# Tuning a minibinder against MraZ

The target is the transcriptional regulator MraZ from Candidatus Mycoplasma haemohominis. All structures here are computed, and each verdict on binding comes from scoring a predicted interface, not from measurement.

Target: MLSTQNFVFMGEFEVAVDVKNRIMIPSRWRAEMGNNIVVSDGFEGAVEIRTKAVFQEYYHKLCSNDLYSKHVRILKRKILGTAHDIVLDKWSRFVIPNSLNKGFKGSVIMRGNGDSIEIWNKKEYEEWSEKEENSLESAAEAIAKN

Starting binder: EKDNLTEEEIDVAENKAAILSMRIAEAEGIELSDEEIDALYEIIMKAAEQGGLDRLVEELEEELEEVEQ

Folding the sequences together gives this model.
Amino acid sequence: MLSTQNFVFMGEFEVAVDVKNRIMIPSRWRAEMGNNIVVSDGFEGAVEIRTKAVFQEYYHKLCSNDLYSKHVRILKRKILGTAHDIVLDKWSRFVIPNSLNKGFKGSVIMRGNGDSIEIWNKKEYEEWSEKEENSLESAAEAIAKN
Amino acid sequence: EKDNLTEEEIDVAENKAAILSMRIAEAEGIELSDEEIDALYEIIMKAAEQGGLDRLVEELEEELEEVEQ
């Protein structure tokens, strides 16, 4: 109906986990995310949140080439096997399913990743960020030298 | 009186409410019902709209530290 910005989630938030082990979608992302989300395993230790429509596109991309049928089976097992359709409550909160819970206590880091939102364990994210900062210069230098 | 909170103000207030739900349950040694947690969120959001959130949170945290003794 209304023209919306097409699914570019940007920014990073520290989000507290409440006493019922619920996580609240940051307010600026709520209109674009809607209330029907899919939460699934991601890469590099992150959990990912997508709208249902975006998840269907992601699934079709995963499964679009017969050449990758063995690799598709592996990815389907990991990603779809842990994927959950979730309806957010009136405060835009949800409980992370146990199969996806990667130590999400106290607070988590939620960050935009374009068409998805990532959820990270805060301690692991900080450790990962420190390592990535150290290797980012090396990666940038390697690309520049080609 | 403030009619609209910015998105940042909303996120801050909501995080404080989530943290307080943990603190209250721990300090009181109880489990909060969904209705009690939602009431807490509503109290916190009202305080944010009225401009007294920081003081309310400080007073609650001080009271909770006294209970935990």
């Amino acid at each position: 109906m209304l023209s919306t910005q097409n699914f570019v989630f940007m920014g990073e938030f520290e989000v507290a986990v409440d006493v019922k082990n619920r996580i609240m979608i940051p307010s600026r992302w709520r209109a674009e995310m809607g209330n029907n989300i899919v939460v699934s395993d991601g890469f590099e230790g992150a959990v990912e949140i997508r709208t249902k429509a975006v998840f269907q596109e992601y699934y079709h991309k995963l499964c679009s080439n017969d050449l990758y049928s063995k690799h598709v089976r592996i990815l389907k097992r990991k990603i779809l096997g842990t994927a959950h359709d979730i309806v957010l409550d009136k405060w835009s909160r949800f409980v992370i399913p146990n199969s996806l819970n990667k130590g999400f206590k106290g607070s988590v880091i939620m960050r935009g990743n374009g068409d998805s939102i990532e959820i990270w364990n805060k301690k692991e994210y900080e450790e990962w960020s420190e390592k990535e900062e150290n290797s980012l210069e090396s990666a940038a230098e390697a690309i520049a030298k080609n | 009186e403030k009619d609209n909170l910015t998105e940042e103000e909303i996120d801050v207030a909501e995080n404080k409410a989530a943290i307080l739900s943990m603190r209250i349950a721990e300090a009181e040694g109880i489990e909060l019902s969904d209705e009690e947690i939602d009431a807490l969120y509503e109290i916190i959001m009202k305080a944010a709209e009225q401009g007294g959130l920081d003081r309310l949170v400080e007073e609650l945290e001080e009271e909770l530290e006294e209970v935990e003794q």

The 69-residue binder lays its first helix along the target's Glu14 to Lys20 stretch and against Ser27 and Arg28. Its second helix meets the target's Trp91 and a cluster of lysines and arginines. Each round mutates the binder and compares the result with the best design so far, initially this one.

## The connecting loop and its flanking helices

Round 1: what do glutamate 8 to glutamine and serine 33 to tryptophan do? Glu8 has no steady contact, and Ser33 grazes the target's Lys20.

Prediction: The variant is predicted to bind worse and is dropped. Neither new residue engages the target steadily, so the large indole ring seems to add nothing.

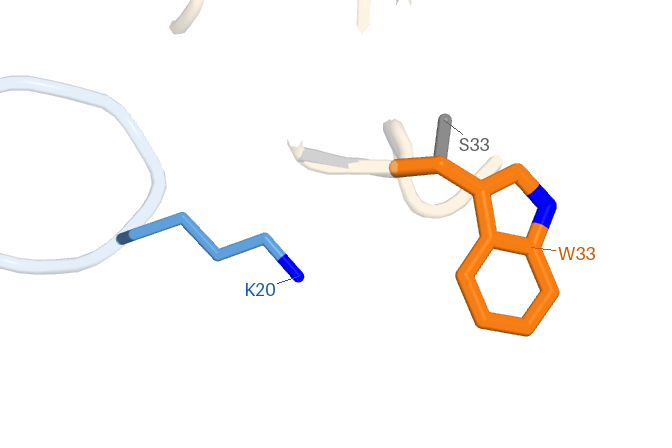
Serine 33 to tryptophan near the target's Lys20, with the old side chain gray, the new one orange and target residues blue. Dashes in these pictures mark polar contacts in a single prediction; the discussion ignores those that don't recur across predictions.

Round 2: how about alanine 18 to proline with aspartate 34 to tyrosine? Ala18 rests on the target's Ala16 and Asp18, while Asp34 forms salt bridges with its Lys20 and Arg22.

Prediction: The pair is predicted to impair binding severely, and no reliable pose emerges. Proline lacks the backbone NH a helix needs, a plausible cause, though a charge is lost too.

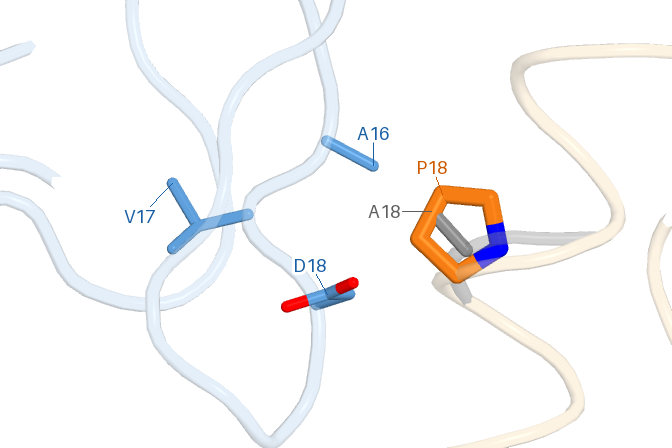
Alanine 18 to proline beside the target's Ala16, Val17 and Asp18.

Round 3: what follows from isoleucine 37 to alanine and tyrosine 41 to phenylalanine? Ile37 lies against the target's Val19 and Lys20, and Tyr41 against its Met24 and Trp91.

Prediction: This design is far less likely to bind, by the model, which cannot place it confidently. Both side chains shrink, but neither can be blamed individually.

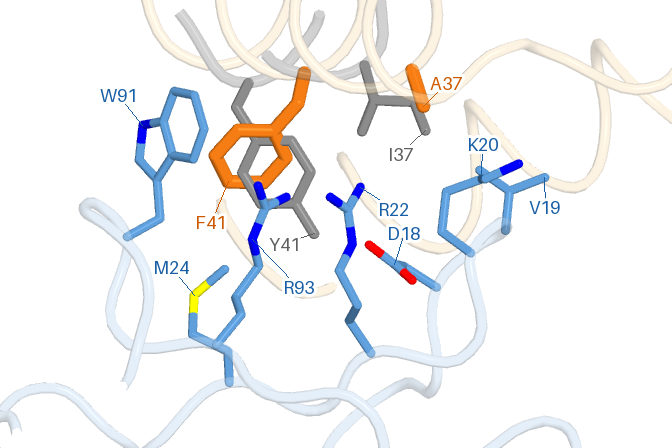
Isoleucine 37 to alanine and tyrosine 41 to phenylalanine near the target's Val19, Lys20, Met24 and Trp91.

## Along the target's strand edge

Round 4: what happens with glutamate 7 to lysine and asparagine 15 to histidine? Glu7 touches the target's Arg28 and hydrogen bonds through its backbone to Ser27. Asn15 sits on the target's Val15 and Ala16, bonding to the backbone of Glu14 and Ala16.

Prediction: Binding is predicted to diminish sharply, with no dependable pose. Lysine may repel the target's Arg28, and histidine may not reproduce the amide's paired hydrogen bonds.

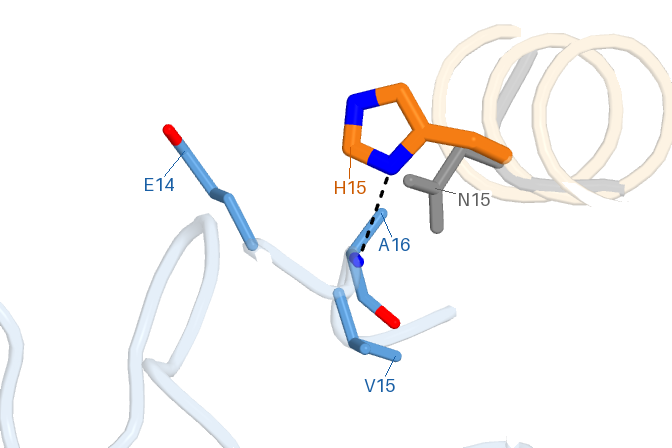
Asparagine 15 to histidine beside the target's Glu14, Val15 and Ala16.

Round 5: what about glutamate 14 to tyrosine and asparagine 15 to leucine? The binder's Glu14 touches the target's Met24 and pairs with its Arg30, while Asn15 holds the strand backbone.

Prediction: The result is far inferior by the score, and its placement is uncertain. Leucine's side chain cannot hydrogen bond, which probably matters, although tyrosine's bulk could contribute.

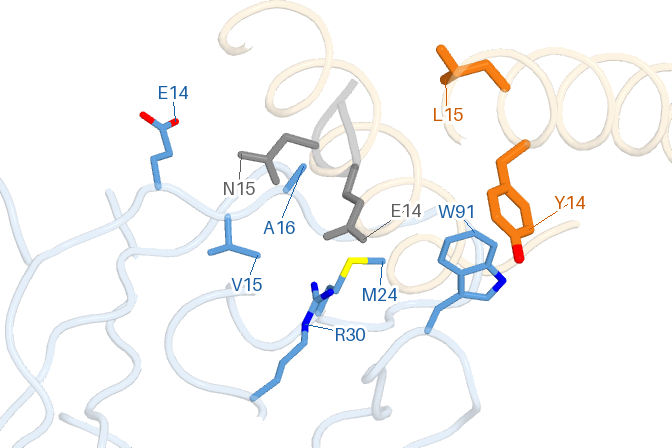
Asparagine 15 to leucine and glutamate 14 to tyrosine, laid onto the earlier pose near the target's Glu14, Ala16, Met24 and Arg30.

## Around the target's Ser27 and Trp91

Round 6: how does glutamate 7 to aspartate combine with tyrosine 41 to phenylalanine? Glu7 meets the target's Ser27 and Arg28, and Tyr41 its Met24 and Trp91.

Prediction: The combination is predicted to bind better and becomes the best design so far. Asp7 hydrogen bonds to the target's Ser27, as the binder's Asp11 gives up a bond to it, and stays against Arg28. Phe41 keeps the old contacts and adds the target's Arg93. A shorter acid or a less polar ring may fit more snugly.

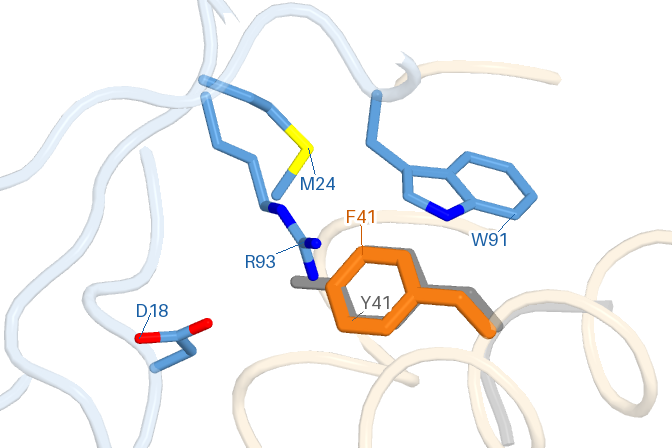
Tyrosine 41 to phenylalanine among the target's Met24, Trp91 and Arg93.

Round 7: what comes of isoleucine 37 to alanine with methionine 45 to leucine? Ile37 contacts the target's Val19 and Lys20, and Met45 leans on its Trp91.

Prediction: These mutations are predicted to impair binding greatly and are discarded. Ala37 retains only the target's Lys20, Leu45 hardly reaches Trp91, and the first helix loses contacts with Ala16 and Val19 despite a new salt bridge elsewhere. Methionine's longer reach may matter.

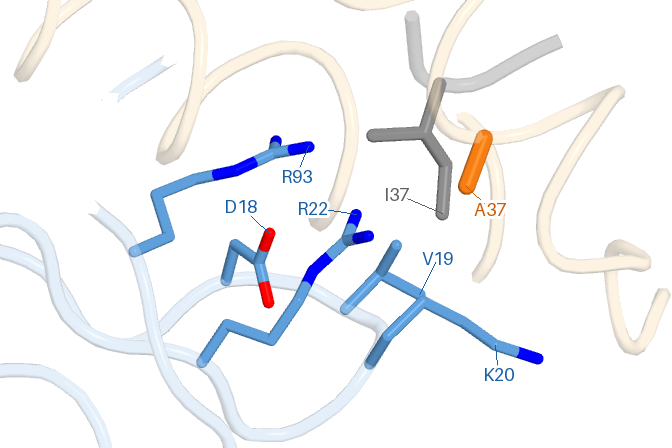
Isoleucine 37 to alanine near the target's Val19 and Lys20.

Round 8: what do aspartate 11 to asparagine and glycine 52 to arginine change? Asp11 touches the target's Pro26 and bonds to its Ser27 backbone. Gly52, in the third helix, has no steady contact.

Prediction: The design is superior by the score, so both mutations stay. Asn11 shifts to the target's Phe13 and Glu14 backbone, and the binder's Asp7 gains a salt bridge and backbone bond with Arg28. An amide can both donate and accept hydrogen bonds, which may help. Arg52 makes no steady contact but could stabilize its helix.

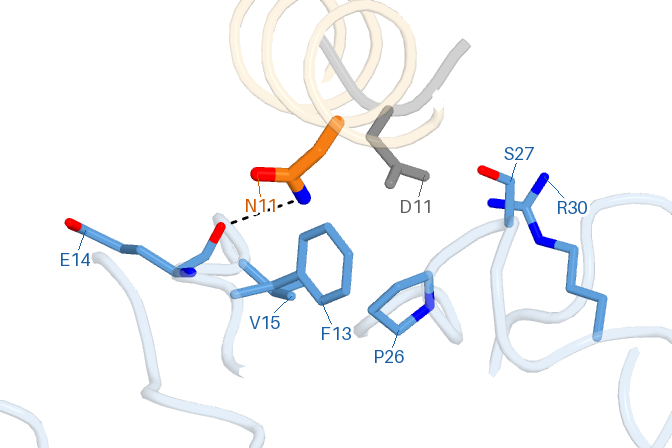
Aspartate 11 to asparagine near the target's Phe13, Glu14, Pro26 and Ser27.

## Across both binding helices

Round 9: what is the effect of asparagine 11 to histidine, serine 21 to glutamate, phenylalanine 41 to tyrosine and methionine 45 to leucine? On the target, Asn11 meets Phe13 and Glu14, Ser21 bonds to the Val19 backbone, Phe41 touches Met24 and Trp91, and Met45 touches Trp91.

Prediction: The set is predicted to bind far worse. His11 and Tyr41 preserve the old contacts, but Glu21 trades the target's Val19 for a salt bridge with Arg93, and Leu45 loses Trp91. Those losses may outweigh the new charge pair.

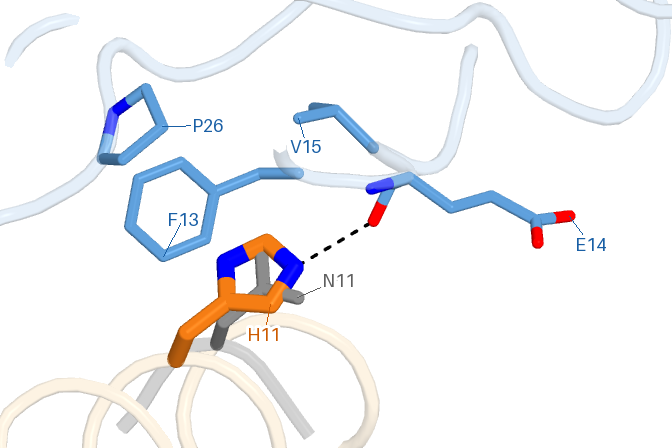
Asparagine 11 to histidine beside the target's Phe13, Glu14 and Val15.

Round 10: where do glutamate 14 to glycine, glutamate 28 to leucine, isoleucine 37 to alanine and leucine 56 to valine lead? The binder's Glu14 contacts the target's Met24 and Arg30, and Ile37 its Val19 and Lys20. The other two have no steady contacts.

Prediction: Together they are predicted to boost binding, and all four carry forward. Gly14 only brushes the target's Met24, Ala37 keeps Lys20, and Leu28 and Val56 make no steady contact. The binder's Asn11 moves to the target's Pro26 and Ser27, while salt bridges to Arg28 disappear. These contacts do not explain the gain, but Ala37 is evidently tolerated in this setting.

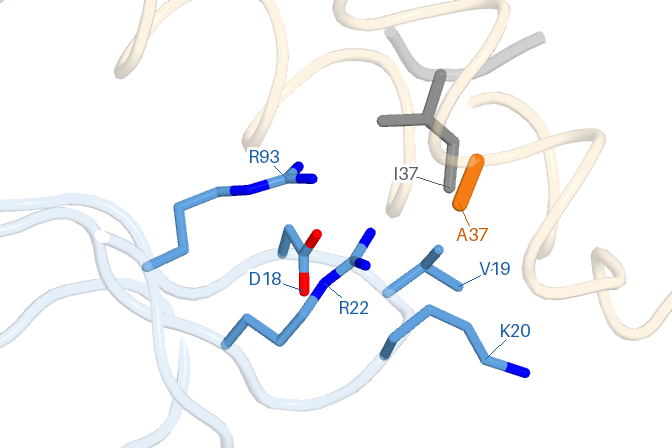
Isoleucine 37 to alanine with the target's Val19, Lys20 and Arg22.

Round 11: how do asparagine 11 to histidine, serine 21 to glutamate, methionine 22 to lysine and phenylalanine 41 to tyrosine fare? On the target, Asn11 meets Pro26 and Ser27, Ser21 bonds to Val19, Met22 covers Asp18 and Val19, and Phe41 touches Arg93.

Prediction: The variant is much less likely to bind, by the model. His11 turns toward the target's Phe13 and Val15, Lys22 bonds to its Val17 backbone, and Tyr41 adds Asp18. Glu21 again loses serine's backbone bond, a likely cost, and now sits near the like charge of the target's Asp18.

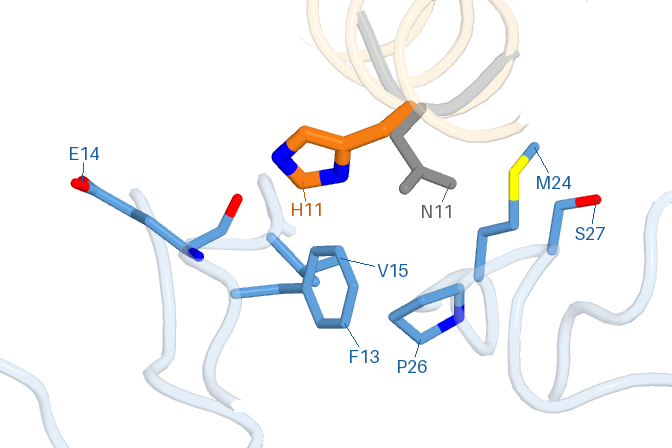
Asparagine 11 to histidine among the target's Phe13, Val15, Pro26 and Ser27.

Round 12: what happens with asparagine 15 to glutamine and alanine 25 to leucine? Asn15 bonds to the target's Glu14 and Ala16 backbone, and Ala25 skims its Val19.

Prediction: This pair is predicted to diminish binding drastically, leaving no trustworthy pose. Glutamine's extra carbon may misplace the amide, consistent with the other replacements at 15, though none is tested alone.

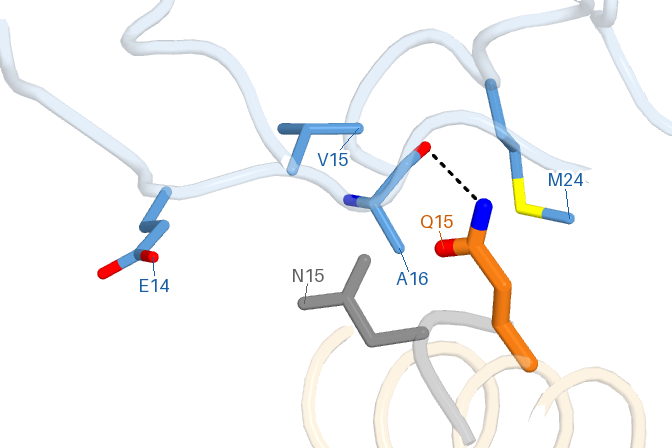
Asparagine 15 to glutamine beside the target's Glu14, Val15 and Ala16.

## The basic patch and the first helix

Round 13: what about glutamate 1 to proline and serine 33 to asparagine? Glu1 has no steady contact, and Ser33 only grazes the target's Lys20.

Prediction: Binding is predicted to stay about the same, and neither mutation is kept. Their contacts are unchanged, suggesting both positions are peripheral.

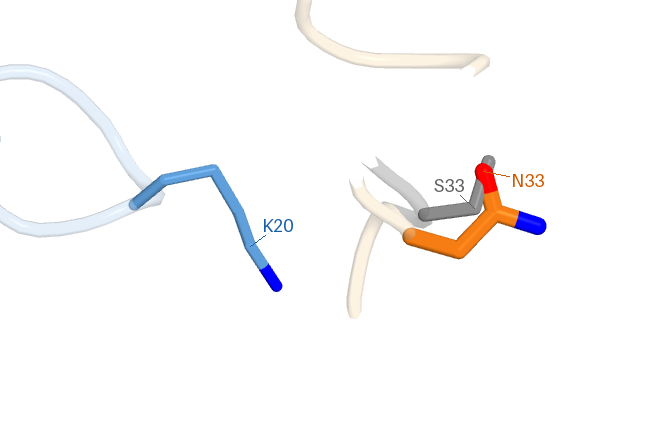
Serine 33 to asparagine near the target's Lys20.

Round 14: what follows from leucine 32 to alanine, aspartate 34 to glutamate, aspartate 38 to tyrosine and glutamate 42 to serine? Leu32 touches the target's Val19 and bonds through its backbone to Lys20. The acids pair with the target's bases: Asp34 with Lys20, Asp38 with Arg22 and Arg93, and Glu42 with Lys90.

Prediction: The design is far inferior by the score. Ala32 loses the target's Val19, Glu34 pairs with Arg22, and Tyr38 and Ser42 settle on Trp91. Removing two acids from a positive surface is probably costly.

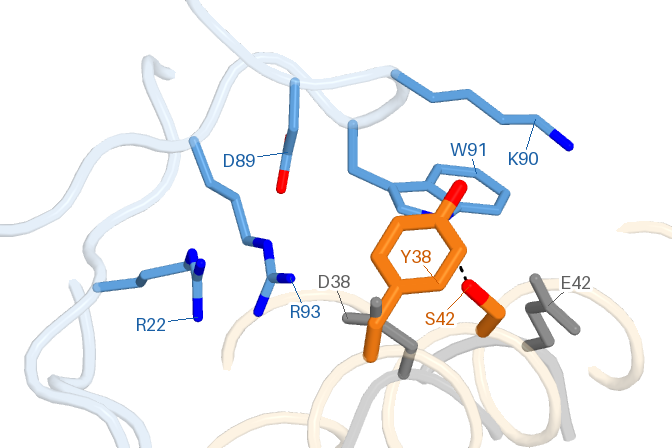
Aspartate 38 to tyrosine and glutamate 42 to serine near the target's Arg22, Lys90, Trp91 and Arg93.

Round 15: what do alanine 25 to phenylalanine and aspartate 34 to tryptophan do? Ala25 skims the target's Val19, and Asp34 pairs with its Lys20.

Prediction: The variant is roughly level by the score and is not adopted. Phe25 rests on the target's Val19, and Trp34 spreads over its Lys20, Arg22 and Val95. Added packing may offset the lost salt bridge.

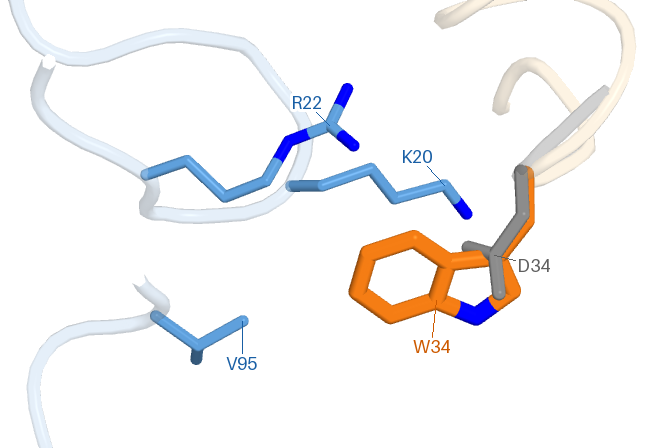
Aspartate 34 to tryptophan against the target's Lys20, Arg22 and Val95.

Round 16: what comes of asparagine 11 to phenylalanine with alanine 18 to glutamine? Asn11 meets the target's Pro26 and Ser27, and Ala18 its Ala16 and Asp18.

Prediction: The pair is predicted to bind far worse. Phe11 finds a hydrophobic patch including the target's Phe13, Val15 and Met24, and Gln18 bonds to its Ala16, Arg22 and Arg93. Yet the binder's Asp7 loses the target's Ser27 and Arg28, so the extra bulk may displace the helix.

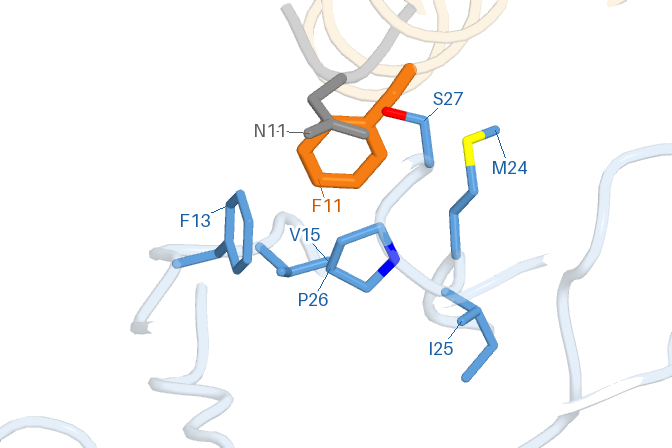
Asparagine 11 to phenylalanine among the target's Phe13, Val15, Met24 and Pro26.

## What the target wants

The overall best design comes from round 10 and carries Asp7, Asn11, Gly14, Leu28, Ala37, Phe41, Arg52 and Val56. It is predicted to bind far better than the start, with a confidently modelled interface.

Final binder: EKDNLTDEEINVAGNKAAILSMRIAEALGIELSDEEADALFEIIMKAAEQGRLDRVVEELEEELEEVEQ

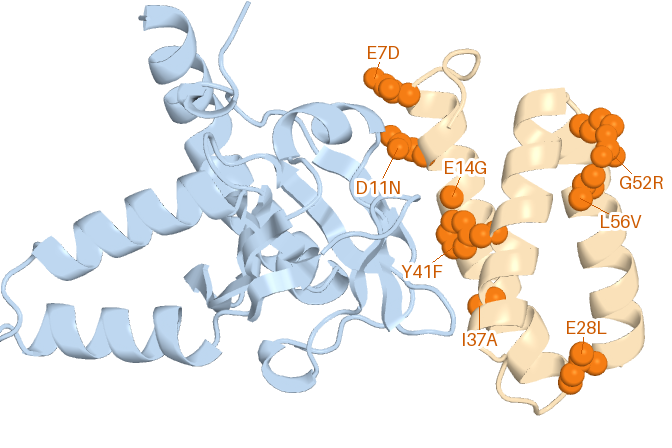
The final complex, with the target pale blue, the binder pale orange and side chains that differ from the start as orange spheres.

Mutations always come in groups here, so lessons about single positions are inferences. On the binder's first helix, the predictions favor short polar side chains: Asp7 and Asn11 by the target's Ser27, Asn15 on the backbone of its Glu14 and Ala16, and Ser21 on that of its Val19. Small Ala18 suits the close approach to the strand, while the binder's Met22 and Leu32 cover the target's Val19.

On the second helix, they favor acids at 38 and 42 facing the target's Arg22, Arg93 and Lys90, Phe41 against its Arg93, and Met45 reaching its Trp91. Position 34 appears to accept an acid or a broad aromatic ring, and alanine at 37 depends on context.

The predictions argue against replacing the binder's Asn15, putting rings at 11, proline or glutamine at 18, glutamate at 21 or leucine at 45, and stripping acids from the second helix.